The target is peptidase inhibitor I78 from Erythrobacteraceae. The site addressed here spans a helical stretch, neighbouring strands and adjoining loops, and presents a mixture of acidic, basic and hydrophobic side chains.

Target sequence: MRIPILTSLALPLAACAGNAEPAETPADRMRQLTGGMCDADAVQNYLGRQANDEIGEEIVEKSGATILRWGPPYSNWTMDYRSNRVNVRYDAAMTITEITCG

The binder is a 125-residue nanobody, numbered sequentially along its chain.

Starting design: DVQLVESGGGLVQPGGSLRLSCAASGRTISTDPTGWFRQAPGKEREFVVAILPFGSTKDAVSLEGRFTISRDNAKNTVYLQINSLRPEDTAVYYCASDPEYGVGSDDLGDYLEYWGQGTLVTVSS

All structures and binding effects reported here are computed, not measured. Each candidate is compared with the current lead, initially the starting design.

The first candidate combines F54Y, Y101N and V103A, and of the two designs the current lead is by far the better predicted binder. In the lead, Phe54 of CDR2 nestles among target Ala51, Asn52, Asp53, Trp70, Tyr90 and Met94. In CDR3, Tyr101 pairs its backbone with target Leu68 and hydrogen-bonds to Trp70, while Val103 rests against target Glu57, Val60 and Leu68. The candidate cannot be placed reliably, perhaps because both loops are disturbed together.

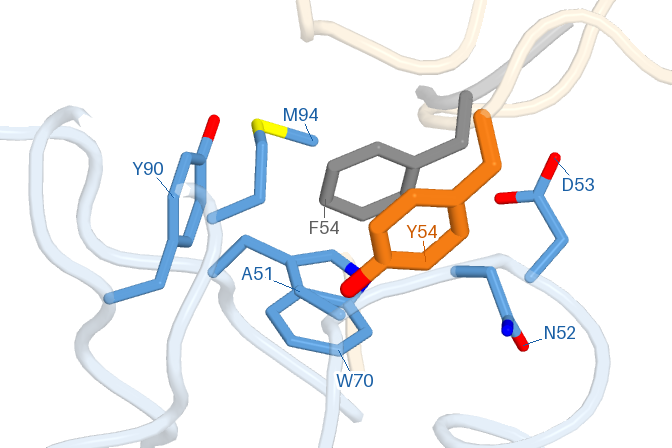
F54Y, overlaid on the lead's pose near target Trp70, Tyr90 and Met94, with the old side chain gray, the new one orange and target residues blue. In every panel, a dashed line is a polar contact in that particular model; some don't hold up in repeat predictions, and the text doesn't count them.

The effect of L52F with G102P is to reduce predicted binding. Binder Phe52 lies against target Asp53 as leucine did, and Pro102, like glycine, only grazes target Thr66. Binder Tyr101, however, loses its hydrogen bond to target Trp70, possibly because the adjacent proline constrains the loop.

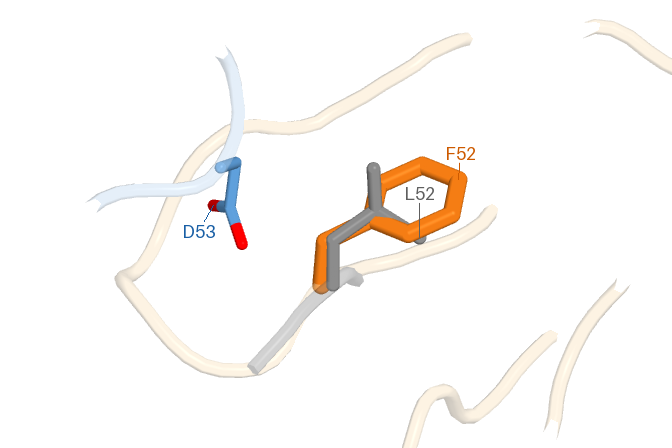
L52F beside target Asp53.

For L52I with F54H, the computed verdict is a large loss. No dependable pose emerges. Histidine is smaller and more polar than phenylalanine and may suit the largely hydrophobic pocket at target Trp70, Tyr90 and Met94 poorly, though the isoleucine could also contribute.

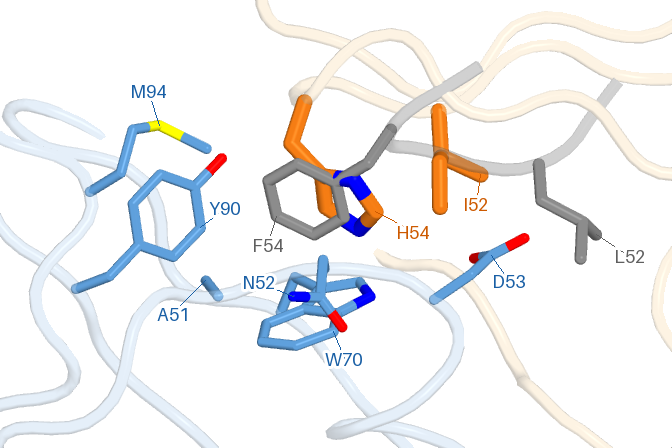
F54H and L52I, with target Asp53, Trp70, Tyr90 and Met94.

Carrying F54Y, G55H and Y101T, the binder is severely impaired in predicted binding. Its placement is again uncertain. The mutations add a hydroxyl to the pocket-filling ring, put bulk on a glycine whose backbone bonds to target Asp53, and remove the aromatic side chain that meets target Leu68 and Trp70. Any of these could be costly.

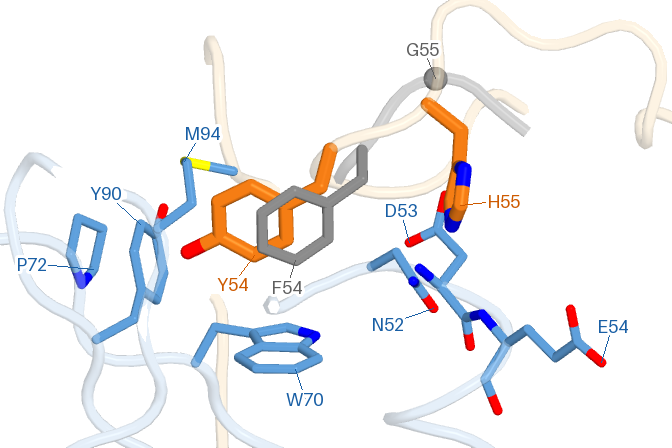
F54Y and G55H, overlaid on the lead's pose near target Asp53, Glu54 and Trp70.

Between the L52G, Y101W, V103G candidate and the current lead, the prediction favors the lead. The pose moves, leaving binder Gly52 scarcely in contact with target Asp53, Trp101 only brushing target Leu68, and Gly103 without a steady partner. Binder Glu100 gains packing against target Arg85, but Tyr111 leaves target Ile67. The larger indole does not reproduce the tyrosine's hydrogen bonds.

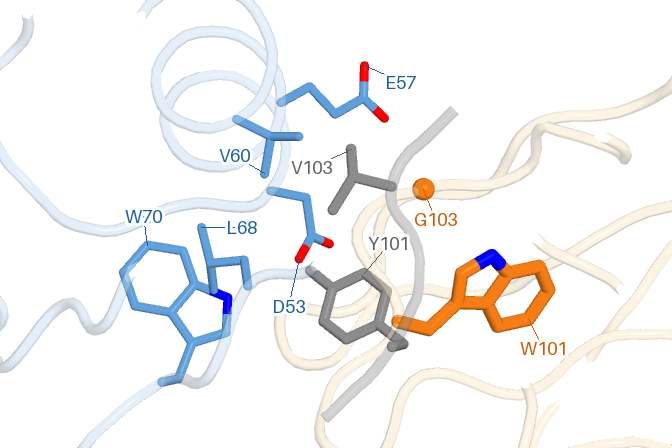
Y101W and V103G, with target Glu57, Val60, Leu68 and Trp70.

Together, P53D and S56Q lower predicted binding. The binder's new aspartate keeps the proline's contact with target Trp70 and adds a backbone hydrogen bond to the target's own Asp53, but the two like charges sit close and probably repel. Binder Gln56 lacks the serine's side-chain bond to that target residue, and in the shifted pose binder Val103 loses target Leu68.

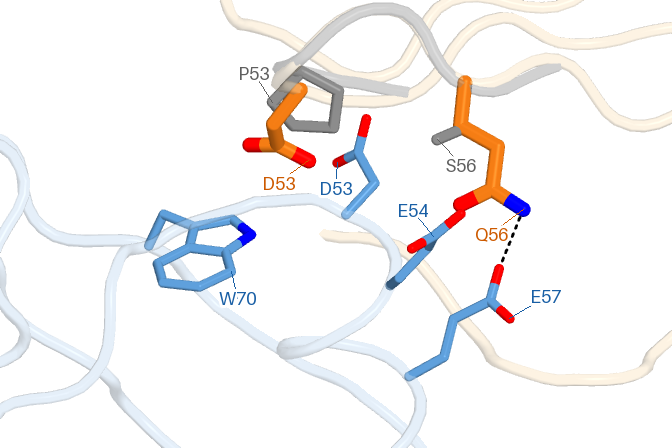
S56Q and P53D, with the old binder overlaid on the new pose near target Asp53, Glu54 and Trp70.

E100K with Y101N registers as a large predicted loss. In the lead, Glu100 forms salt bridges with target Arg82 and Arg85 and lies against Ile67 and Arg69. Lysine brings positive charge to this basic patch and makes only a backbone hydrogen bond to Arg85. As the pose shifts, binder Asn101 trades target Leu68 and Trp70 for Ile67 and Arg82, and binder Val103 leaves target Val60.

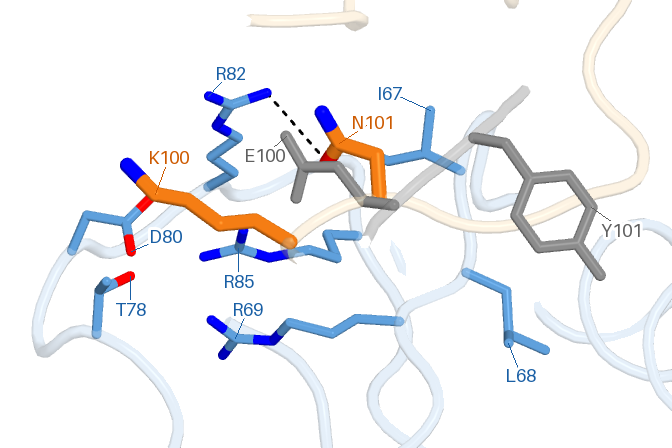
Y101N and E100K, with target Ile67, Leu68, Arg82 and Arg85.

With S56L and V103P, the binder is improved in predicted binding. Binder Leu56 gives up the serine's side-chain hydrogen bond but retains the backbone bond and packing with target Asp53. Binder Pro103 meets target Glu57, Val60 and Leu68, as valine did. Extra nonpolar surface or a stiffer loop may help, though the contacts do not settle which. This candidate becomes the current lead.

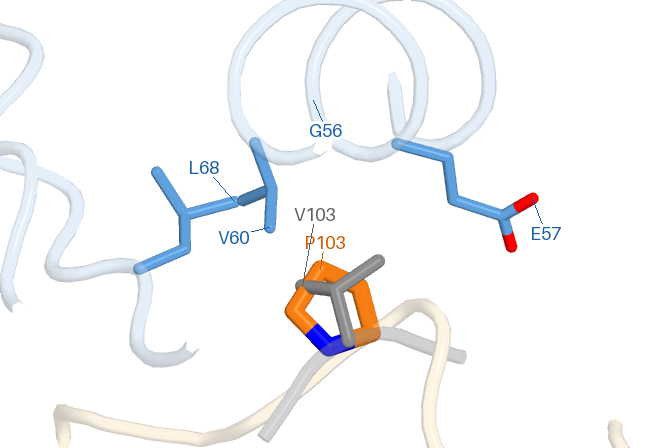
V103P, with target Glu57, Val60 and Leu68.

Of the L52P, P103E candidate and the current lead, the lead is predicted to bind far better. The candidate has no trustworthy pose. Proline may distort CDR2 beside target Asp53, while glutamate would place a negative charge near target Glu57 and the nonpolar Val60 and Leu68.

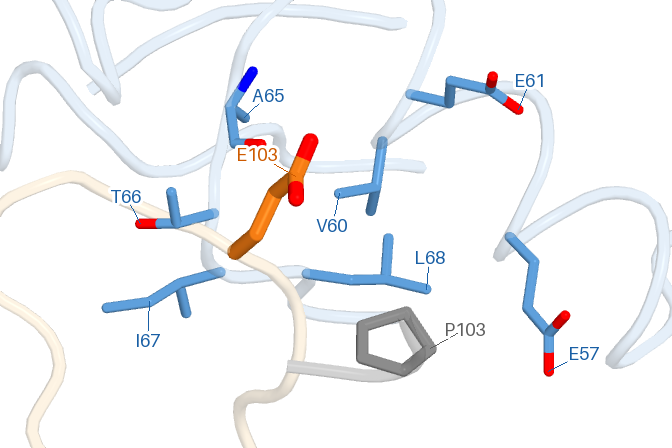
P103E, overlaid on the lead's pose near target Glu57, Val60 and Leu68.

P99G, D107K and Y111D together leave predicted binding about as it was. Binder position 99 stays at the fringe of target Leu68, Arg69 and Trp70, and position 107 has no steady contact in either form. Binder Asp111 and Glu100 both end up clear of target Ile67, suggesting that this packing is dispensable or offset by other changes. The lead is retained.

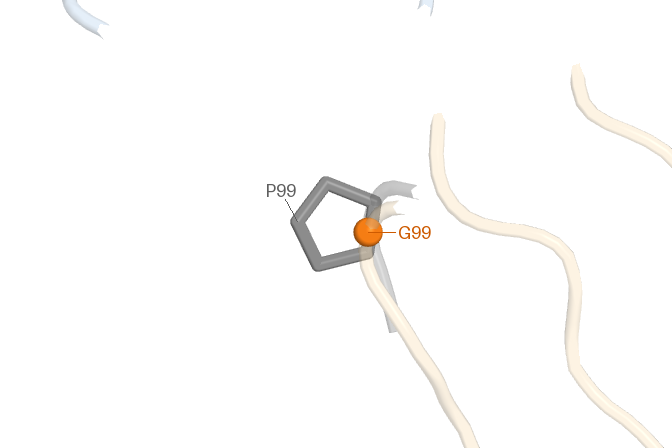
P99G, with no target residue close enough to be drawn.

The computed verdict on P99Y, E100M and Y101V is a large loss. Binder Met100 touches target Ile67 but cannot form the arginine salt bridges. Val101 loses the tyrosine's hydrogen bonds and packing with target Leu68 and Trp70, and Tyr99 merely skims target Arg69. The pose shifts, drawing binder Pro103 away from target Glu57 and Leu68.

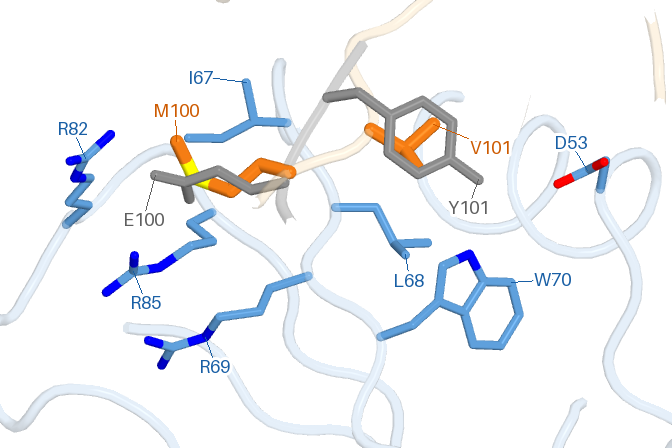
E100M and Y101V, with target Leu68, Trp70, Arg82 and Arg85.

Bearing L52I, P99R and Y111N, the binder is weaker than the current lead in predicted binding. Binder Ile52 still meets target Asp53, Arg99 remains peripheral, and Asn111 releases target Ile67. That last contact also disappeared in the preceding Y111D candidate without a net cost, so the contacts do not explain the decline.

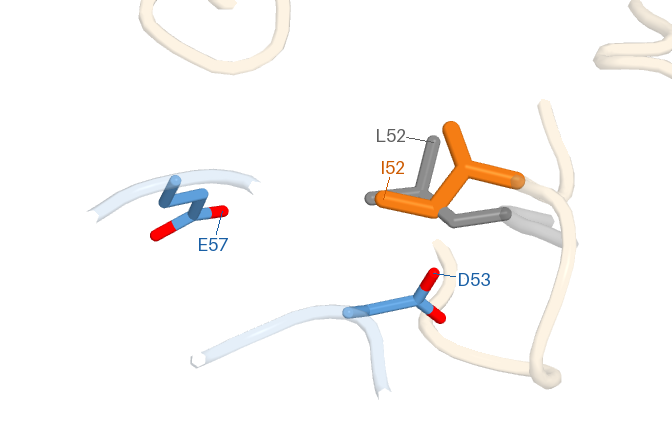
L52I, with target Asp53 and Glu57.

Comparing the G102A, P103F, Y111D candidate with the current lead, the lead is the better predicted binder. Binder Phe103 only grazes target Glu57, losing the proline's fit against Val60 and Leu68, and Ala102 and Asp111 have no stable partners. Binder Glu100 leaves target Ile67, and Tyr101 loses its grip on target Trp70. Both candidates that replace Gly102 break the Trp70 hydrogen bond, hinting that the loop needs glycine here.

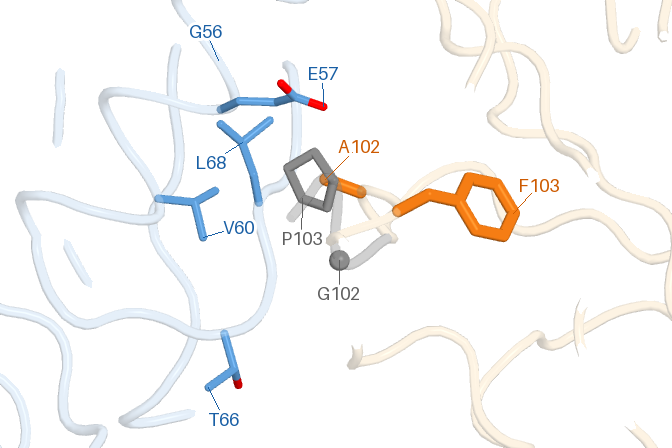
P103F and G102A, with target Glu57, Val60, Thr66 and Leu68.

What E100Q and Y101F do is reduce predicted binding. Both are conservative, removing a charge and a hydroxyl respectively. Binder Gln100 stays against target Arg69 but forms no salt bridges, and Phe101 makes only faint contact with target Ile67 and Leu68, with neither of the tyrosine's hydrogen bonds. Similar shape alone appears insufficient for this pair.

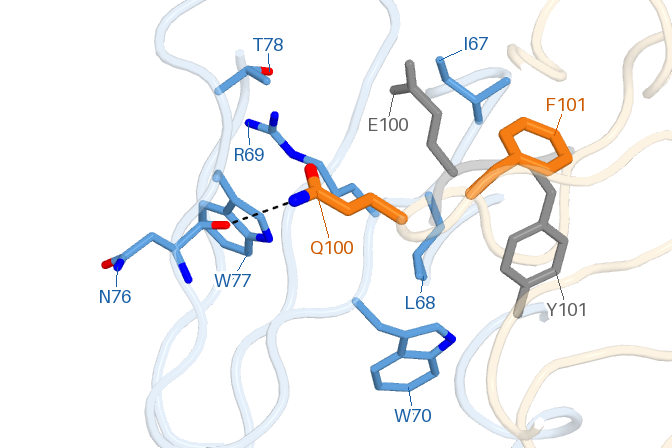
E100Q and Y101F, with target Ile67, Leu68, Arg69 and Trp70.

For P99G, P103V and D107K, the computed verdict is a gain. The binder's restored Val103 rests against target Glu57 and Val60 and, in place of the Leu68 contact, makes a backbone hydrogen bond with target Thr66, plausibly using the amide hydrogen that proline lacks. Binder Gly99 remains marginal and Lys107 has no steady contact. Those two mutations were neutral alongside Y111D, which points toward the valine without isolating it. All three carry forward into the new lead.

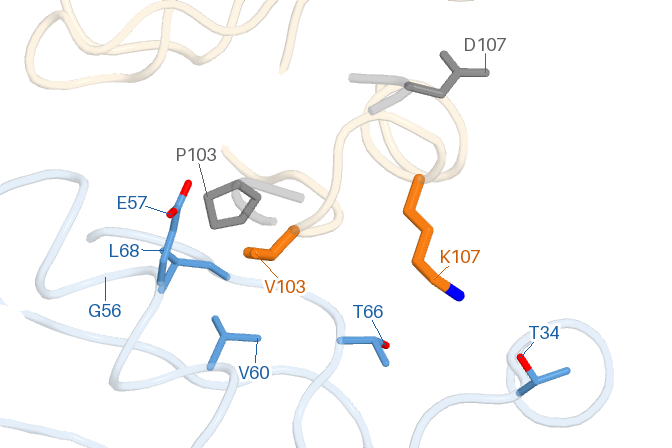
P103V and D107K, with target Glu57, Val60, Thr66 and Leu68.

Carrying G104D, S105G and Y111D, the binder is improved over the current lead in predicted binding. Binder positions 104 and 105 lack steady target contacts before and after, Asp111 gives up target Ile67, and Val103 loses its contacts with target Glu57, Val60 and Thr66. These changes do not account for the gain, which may reflect a different CDR3 conformation. The candidate becomes the lead.

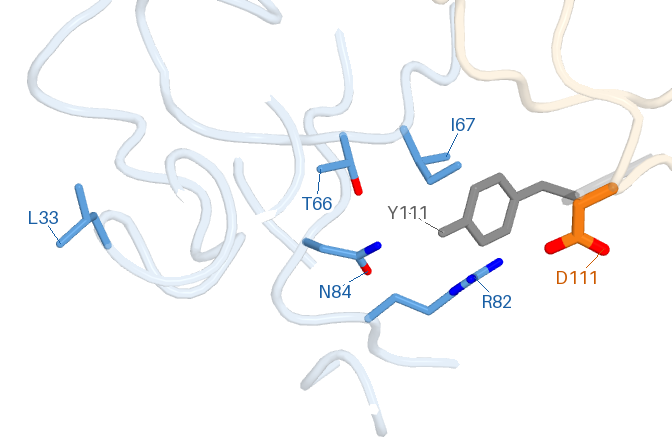
Y111D, with target Thr66, Ile67 and Arg82.

This last lead is the best design overall, with a confidently modelled interface and far better predicted binding than the start. It carries S56L, P99G, G104D, S105G, D107K and Y111D.

Final design: DVQLVESGGGLVQPGGSLRLSCAASGRTISTDPTGWFRQAPGKEREFVVAILPFGLTKDAVSLEGRFTISRDNAKNTVYLQINSLRPEDTAVYYCASDGEYGVDGDKLGDDLEYWGQGTLVTVSS

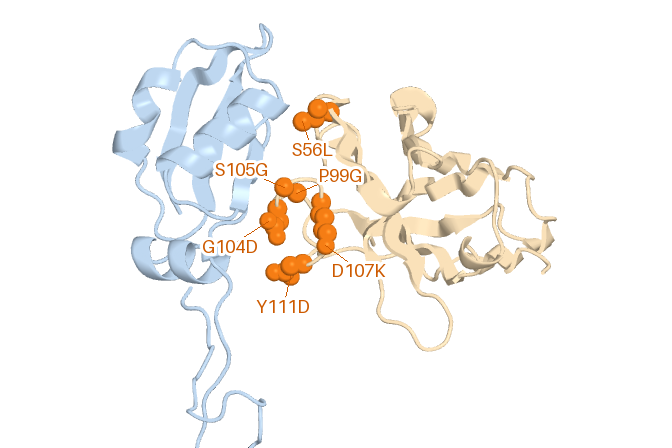
The final complex, with the target pale blue, the binder pale orange and side chains that differ from the start as orange spheres.

The predictions favor a binder anchored through two loops, although every candidate changes several residues and individual preferences remain inferences. In CDR2, Phe54 fills the pocket at target Trp70, Tyr90 and Met94, flanked by Leu52 against target Asp53 and Pro53 against Trp70. The backbone of binder residues 54 to 56 hydrogen-bonds to target Asp53. In the final design, Leu56 also reaches target Glu54, and the unmutated Lys58 forms a salt bridge with target Glu57.

In CDR3, the predictions favor acidic Glu100 facing target Arg82 and Arg85, Tyr101 bonding to target Leu68 and Trp70, and a flexible glycine at 102. Binder position 103 accommodates compact valine or proline, while its contacts and those of Tyr111 prove dispensable in the final model. The changes to avoid are more polar rings at binder position 54, loss of the acid at 100, replacement of Tyr101, and negative charge close to target Asp53 or Glu57.